# Fitting a minibinder to an antitoxin

The target is an antitoxin, or possibly one domain of it: MENMTYSNFRSHLADALDRVVDDHQPILVTRQSGKPAVVMSLEDFKSYEETAYLMASANNATRLNQAIQQLEKKKGKIKGLIEE

The starting binder has 66 residues and three helices: ESKLSKALKKLKKSTRDFKKASESGDDEEFVSAALQLFKNKLAFEALIGASSDSSSEFKSAVKKLR

Folding the sequences together gives this model.
């Protein structure tokens, strides 16, 4: 269940939260006015935050650029990685 | 299973794989994991209509691979 209207979500709140938490199935809640909202378990939200943190890290960016430079010196290896 | 749920599972897996690759010291493994992480994050964010900050250097490096 990917989308629910506000009315449907409100009417089935306990069940919807149980599915979000127990089944790891986030829900997009749509409203007649206003922007939609995403409901996800705290555990899943923390996983997304970790992903954002890793990609925002200057240290990881430096390491990635260094790794790419090493692979470029070995010509051909980067092409194989990109195609997979 | 929904598109959103599938995208979240891929994001969680690629996050774990990237962390493991960052510990290994293998340049091929790390670059491959970084590409998958970027791809899966964009796919998930597109589904929920969100975006988050990434290092400009990280984004530039990955875009060179694509």

The site follows a helical stretch of the target, from Y48, T51 and M55 to L64, I68 and L71, with acidic D44 and E50 alongside and loop residues E2 and P26 at one edge. All structures and outcomes here are computed predictions, and none comes from an assay. Each candidate is compared with its parent, the best design so far, and mutations always refer to the binder.

## L4V, F18Y, E28D

Binder L4 touches target E2 and P26, F18 meets target L54 and N60, and E28 pairs with target K77. The candidate scores below the parent. V4 trades target E2 for M1, Y18 leaves L54, and the shorter D28 loses the salt bridge. Any of these could contribute.

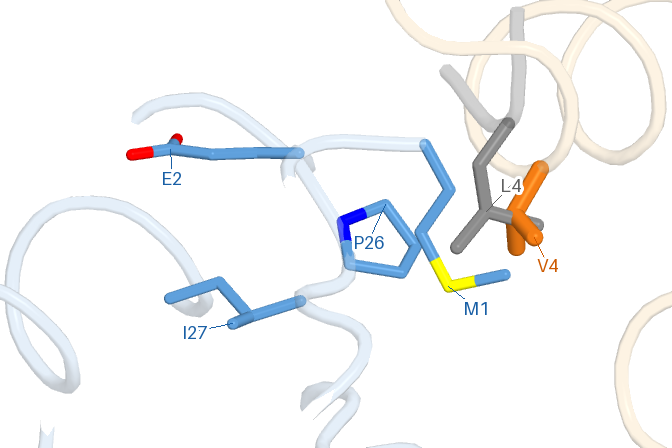
L4V near target E2 and P26, with the old side chain gray, the new one orange and target residues blue. Here and below, any dashes link polar atoms that lie close in one sampled model; the text follows the consensus of the predictions, so the two can differ.

## K3R, G25N, F58V

K3 and G25 only graze the target, while F58, in helix 3, lies against target M55, N60, A61 and L64. The modelled interface deteriorates sharply. V58 loses N60 and L64, suggesting that valine cannot span the surface the ring covers.

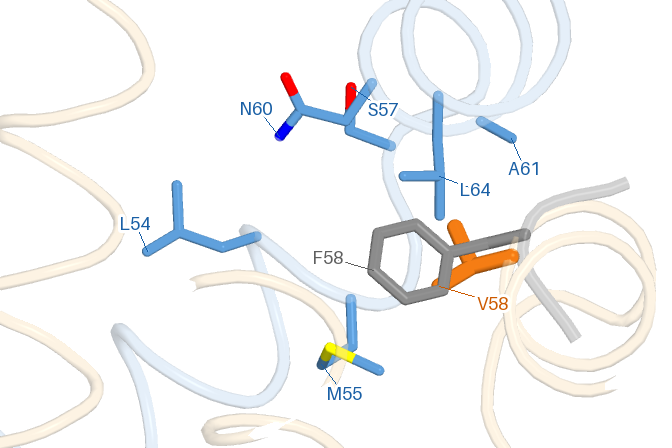
F58V among target M55, N60, A61 and L64.

## S2E, L35E, F44L

Binder S2 touches target E2, L35 is marginal, and F44 covers target M40 and Y48. This candidate falls below the parent. L44 retains only Y48, and neither glutamate finds a salt bridge, so the mutations seem to give up packing for little return.

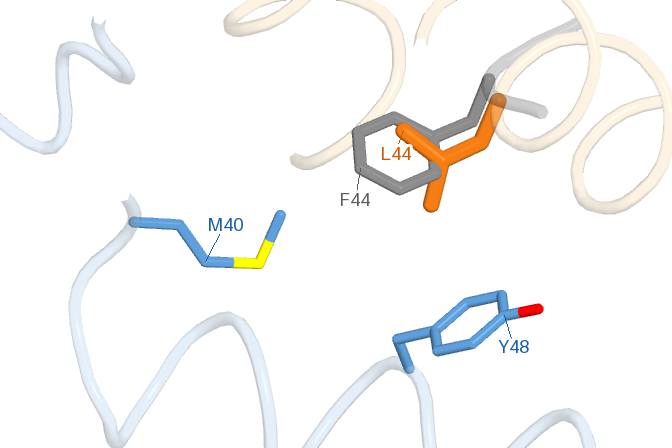
F44L beside target M40 and Y48.

## T15Y, L37G, S52Y

T15 hydrogen-bonds to target T51, L37 rests on target T51 and M55, and S52 skims target Y48. The modelled interface deteriorates. Both tyrosines add contacts, but G37 makes almost none, and binder K19 loses its salt bridge to target E50. Glycine may leave a cavity and loosen helix 2.

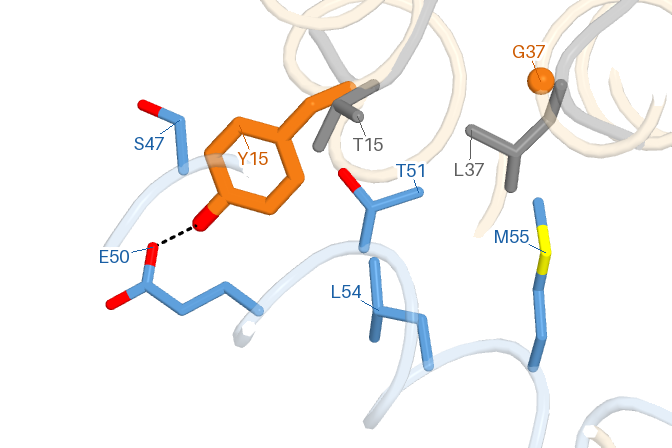
T15Y and L37G facing target E50, T51, L54 and M55.

## G25Y, F44Y, L65S

G25 lies near target R63, F44 on target M40 and Y48, and L65 on target I68 and I82. The result is far below the parent. No reliable pose emerges, so contacts cannot explain it, though serine plausibly removes useful hydrophobic bulk.

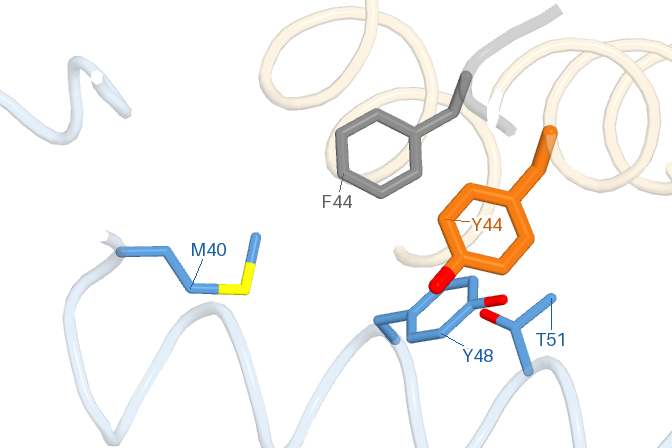
F44Y laid onto the parent's pose, near target M40 and Y48.

## K41F, I48T, K59V

K41, in helix 2, lies along target T51 and M55, I48 touches target V38, and K59 has no lasting contact. The modelled interface improves, and this candidate becomes the parent. F41 adds target Y48 and A52, T48 keeps V38, and V59 reaches M55. Nonpolar side chains probably suit this uncharged patch better than lysines, although no mutation is tested alone.

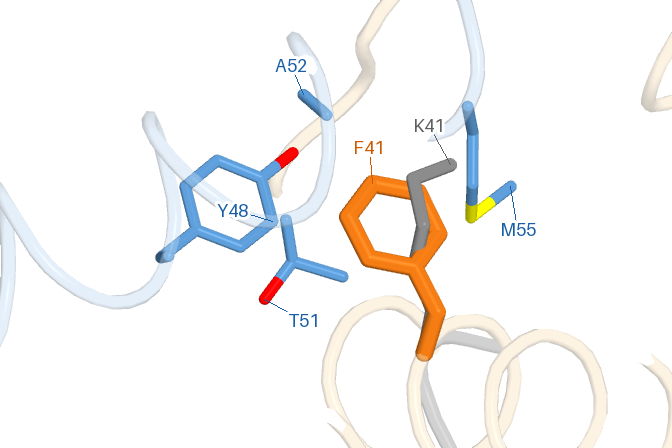
K41F against target Y48, T51, A52 and M55.

## F38L, E45N, A50M

F38 touches target M55, while binder E45 and A50 meet target Y48, E45 with a hydrogen bond. The candidate scores above the parent and replaces it. N45 keeps the bond, M50 stays on Y48, and L38 largely withdraws. The contacts offer no clear explanation, though a neutral amide may be cheaper to bury than a carboxylate.

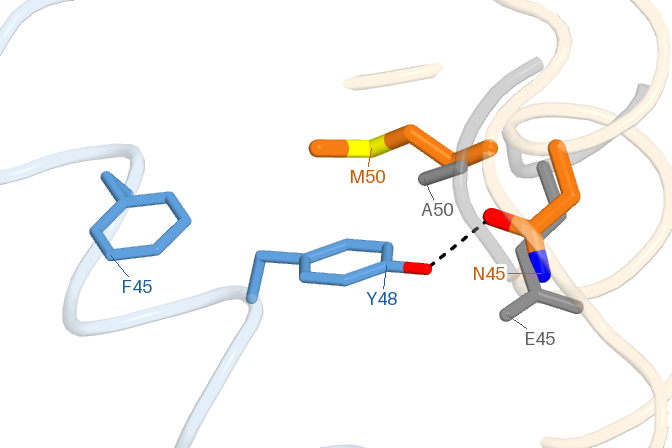
E45N and A50M near target F45 and Y48.

## D27W, F41W, N45T

D27 forms a salt bridge with target R63, F41 covers the target patch from Y48 to M55, and N45 bonds to Y48. A large deterioration follows. Both tryptophans preserve the packing partners, but the salt bridge disappears and T45 disengages. Lost polar pairings, added bulk or both may be responsible.

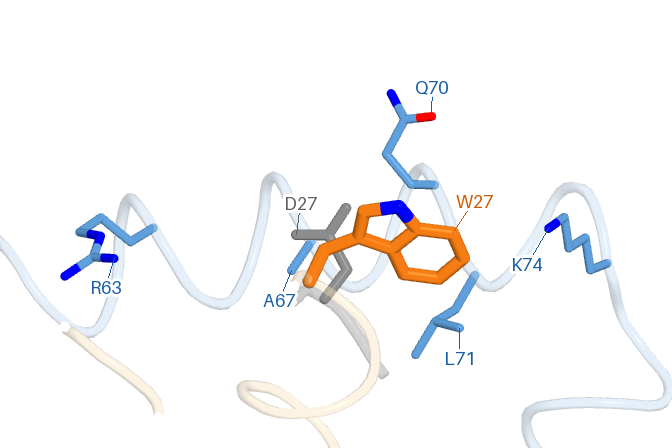
D27W near target R63, A67, Q70 and L71.

## E28N, F41W, E57I

E28 pairs with target K77, F41 sits between target Y48 and M55, and E57 hydrogen-bonds to target N65. The candidate scores below the parent. Both glutamates' polar links vanish, while W41 reaches no new partner, so its larger ring apparently offers no compensation.

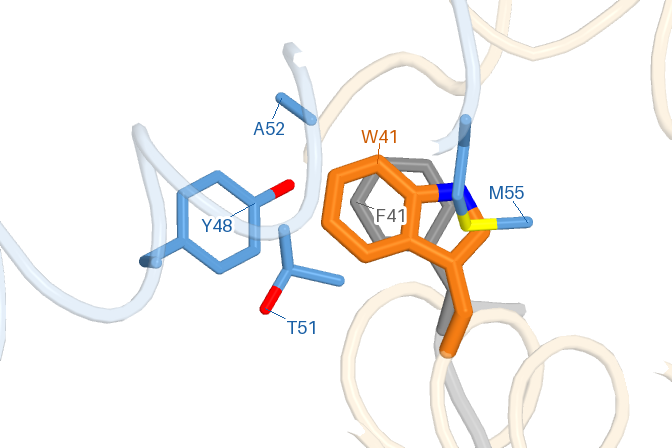
F41W against target Y48, T51, A52 and M55.

## K3Y, A61L, L65Y

K3 brushes target M1, binder A61 touches target L64, and L65 meets target I68 and I82. The candidate scores about level with the parent, which is retained. L61 adds target A61 and N65, while Y65 keeps only I68. Gains and losses may cancel.

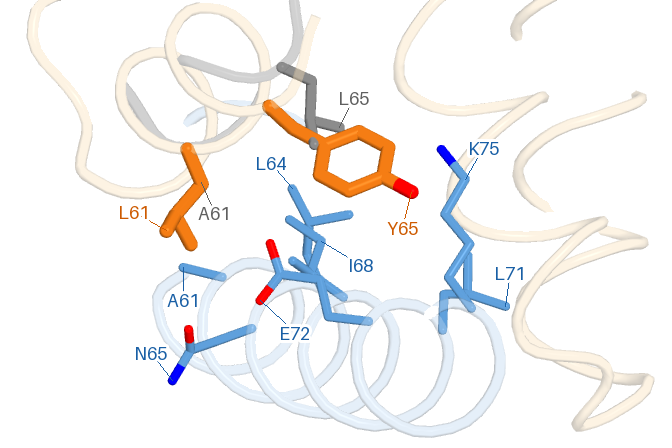
A61L and L65Y along target A61, L64, N65 and I68.

## L11Y, V31A, E57D

L11 touches target T51, V31 nestles among target A67, I68, L71 and L81, and E57 bonds to target N65. The modelled interface deteriorates greatly. Y11 shifts to target S47, D57 loses the bond, and A31 scarcely reaches the target. Alanine is probably too small for this hydrophobic cluster.

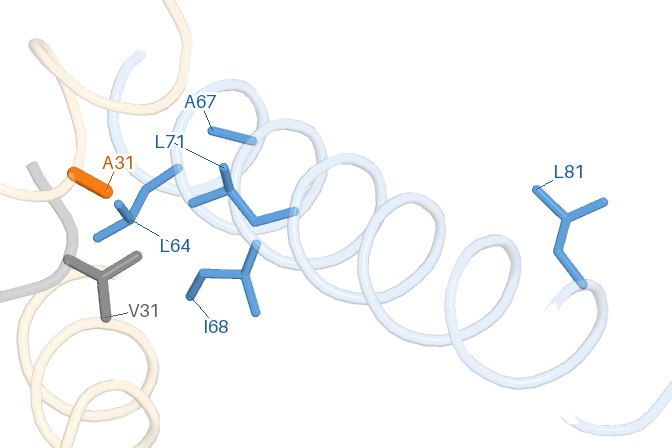
V31A among target L64, A67, I68, L71 and L81.

## F18M, K19H, A34V

F18 and K19 share target L54, K19 also pairs with target E50, and A34 grazes target L64. The candidate scores far below the parent. Its placement is too uncertain to read contacts from, leaving the cause unresolved.

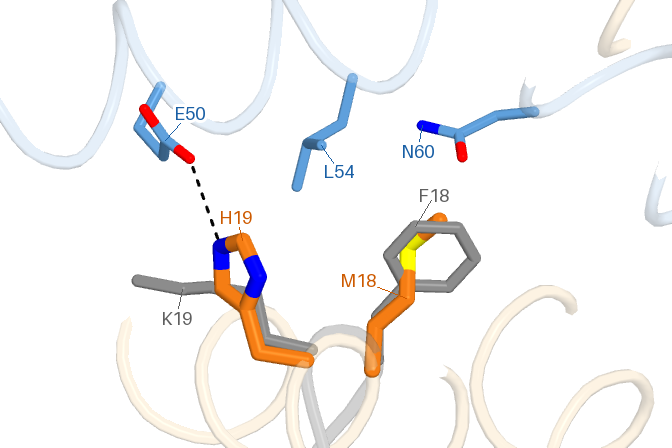
F18M and K19H with target E50, L54 and N60.

## S2A, K19E, E57A

S2 touches target M1 and E2, K19 pairs with target E50, and E57 bonds to target N65. The modelled interface deteriorates. Both alanines lose most contact, and E19 puts a negative charge beside E50, probably turning attraction into repulsion.

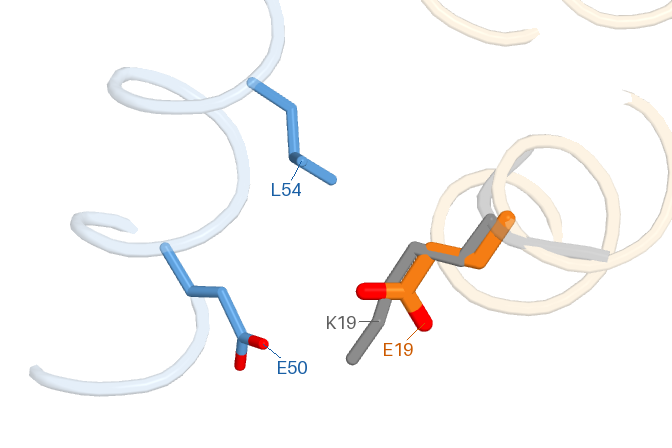
K19E beside target E50 and L54.

## A34W, E57Q, L65V

A34 lies just within reach of target L64, E57 bonds to target N65, and L65 covers target I68 and I82. The score drops far below the parent's. W34 gains packing on target M55 and L64, but Q57 and V65 disengage. The bulky indole may wedge helix 3 away.

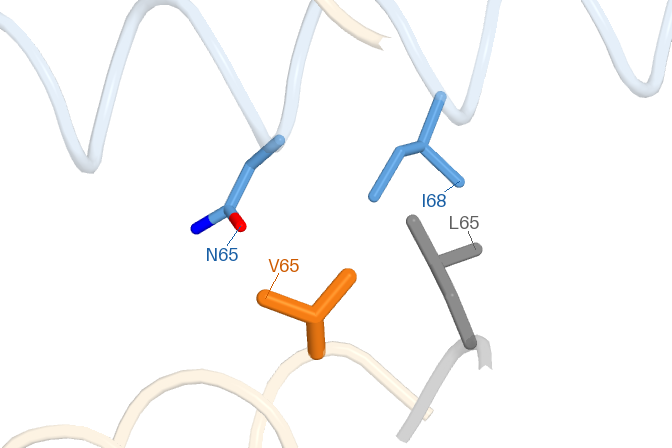
L65V near target N65 and I68, with the parent laid onto the new pose.

## K3I, D26A, F41Y

K3 and D26 make only glancing contact, whereas F41 covers target Y48, T51, A52 and M55. The score is essentially unchanged, and the parent stays. Y41 gives up A52 but hydrogen-bonds to Y48, suggesting that this site accommodates either ring.

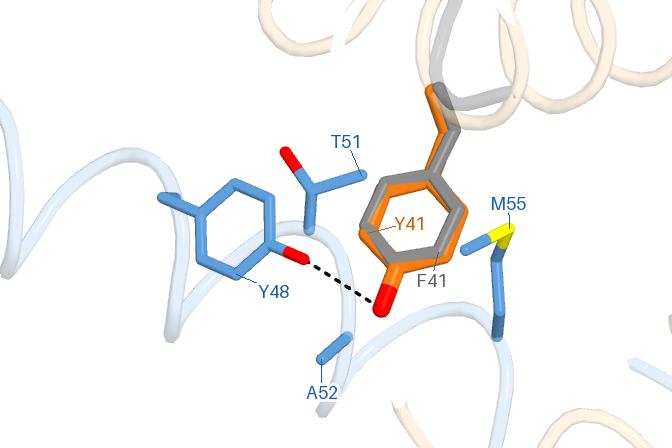
F41Y against target Y48, T51, A52 and M55.

## F44I, N45M, F58Y

Binder F44 and N45 engage target Y48, and F58 bridges target M55 and L64. This candidate lands far below the parent. With no dependable pose, any reason is tentative: methionine cannot replace the amide's hydrogen bonding, and a hydroxyl at position 58 may be hard to bury.

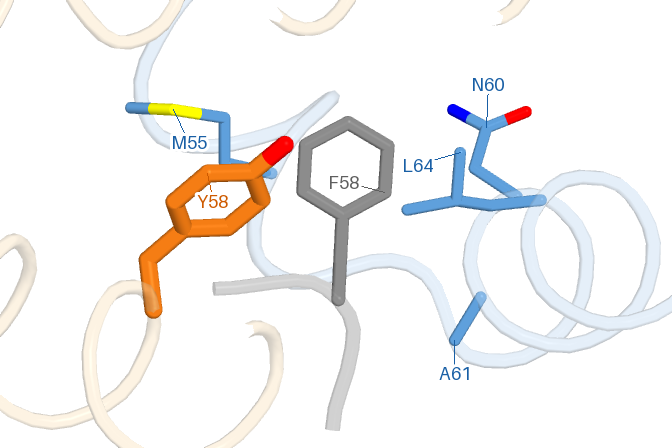
F58Y laid onto the parent's pose, among target M55, N60, A61 and L64.

## L4I, S22I, S55D

L4 rests on target P26 and I27, while neither serine has a steady partner. The modelled interface improves, and the mutations are kept. I4 touches target E2 and P26, I22 grazes target N60, and D55 remains free. Binder M50 also gains target M40, but these small shifts do not clearly explain the improvement.

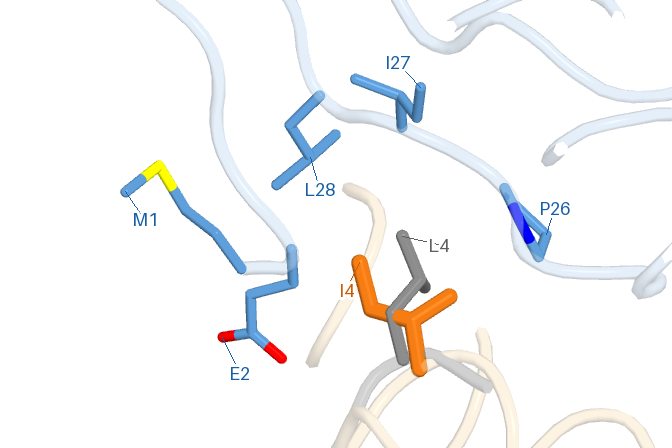
L4I near target E2, P26 and I27.

## I4F, L38K, F41L

I4 meets target E2 and P26, L38 skims target M55, and F41 spans the target patch from Y48 to M55. The modelled interface deteriorates steeply. F4 trades target E2 for M40, K38 finds no partner, L41 loses target A52, and binder N45 loses its bond to Y48. Leucine may fill the patch less well than a flat ring.

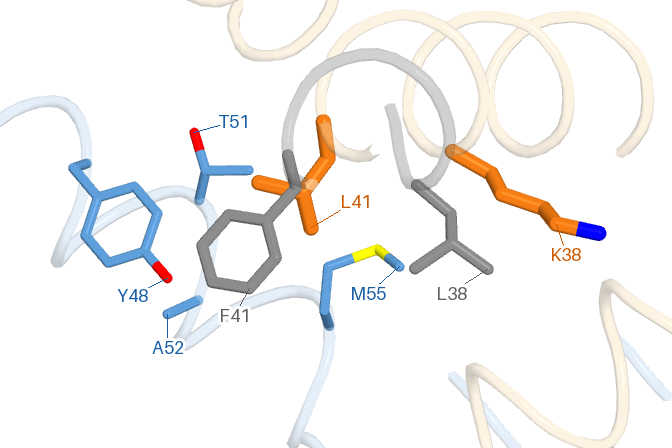
F41L and L38K near target Y48, T51, A52 and M55.

## What the target asks of a binder

The best design carries L4I, S22I, F38L, K41F, E45N, I48T, A50M, S55D and K59V, and scores far above the start: ESKISKALKKLKKSTRDFKKAIESGDDEEFVSAALQLLKNFLAFNALTGMSSDSDSEFVSAVKKLR

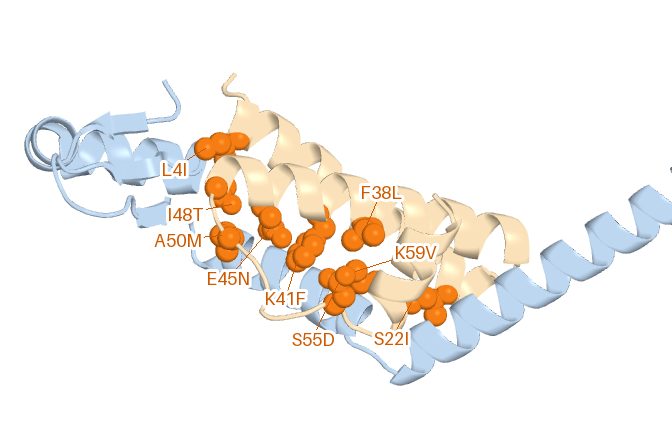
The final complex, with the target pale blue, the binder pale orange and side chains that differ from the start as orange spheres.

Because mutations come in groups, preferences at single positions are inferences. The predictions favor a hydrophobic face along the target's helices: phenylalanine or tyrosine at binder position 41 between target Y48 and M55, F58 between target M55 and L64, L37 on target T51 and M55, and V31 by target A67 and L71. Binder F18, F44, M50, V59 and a large side chain at 65 extend that face.

Around it, the predictions favor matched polar partners: binder K19 opposite target E50, D27 opposite target R63, and N45 bonded to target Y48. Glutamate appears preferable at binder position 57, since every candidate replacing it scores lower. The changes to avoid are shrinking binder residues 31, 37, 58 or 65, enlarging 34, putting tryptophan or leucine at 41, and placing an acid beside target E50.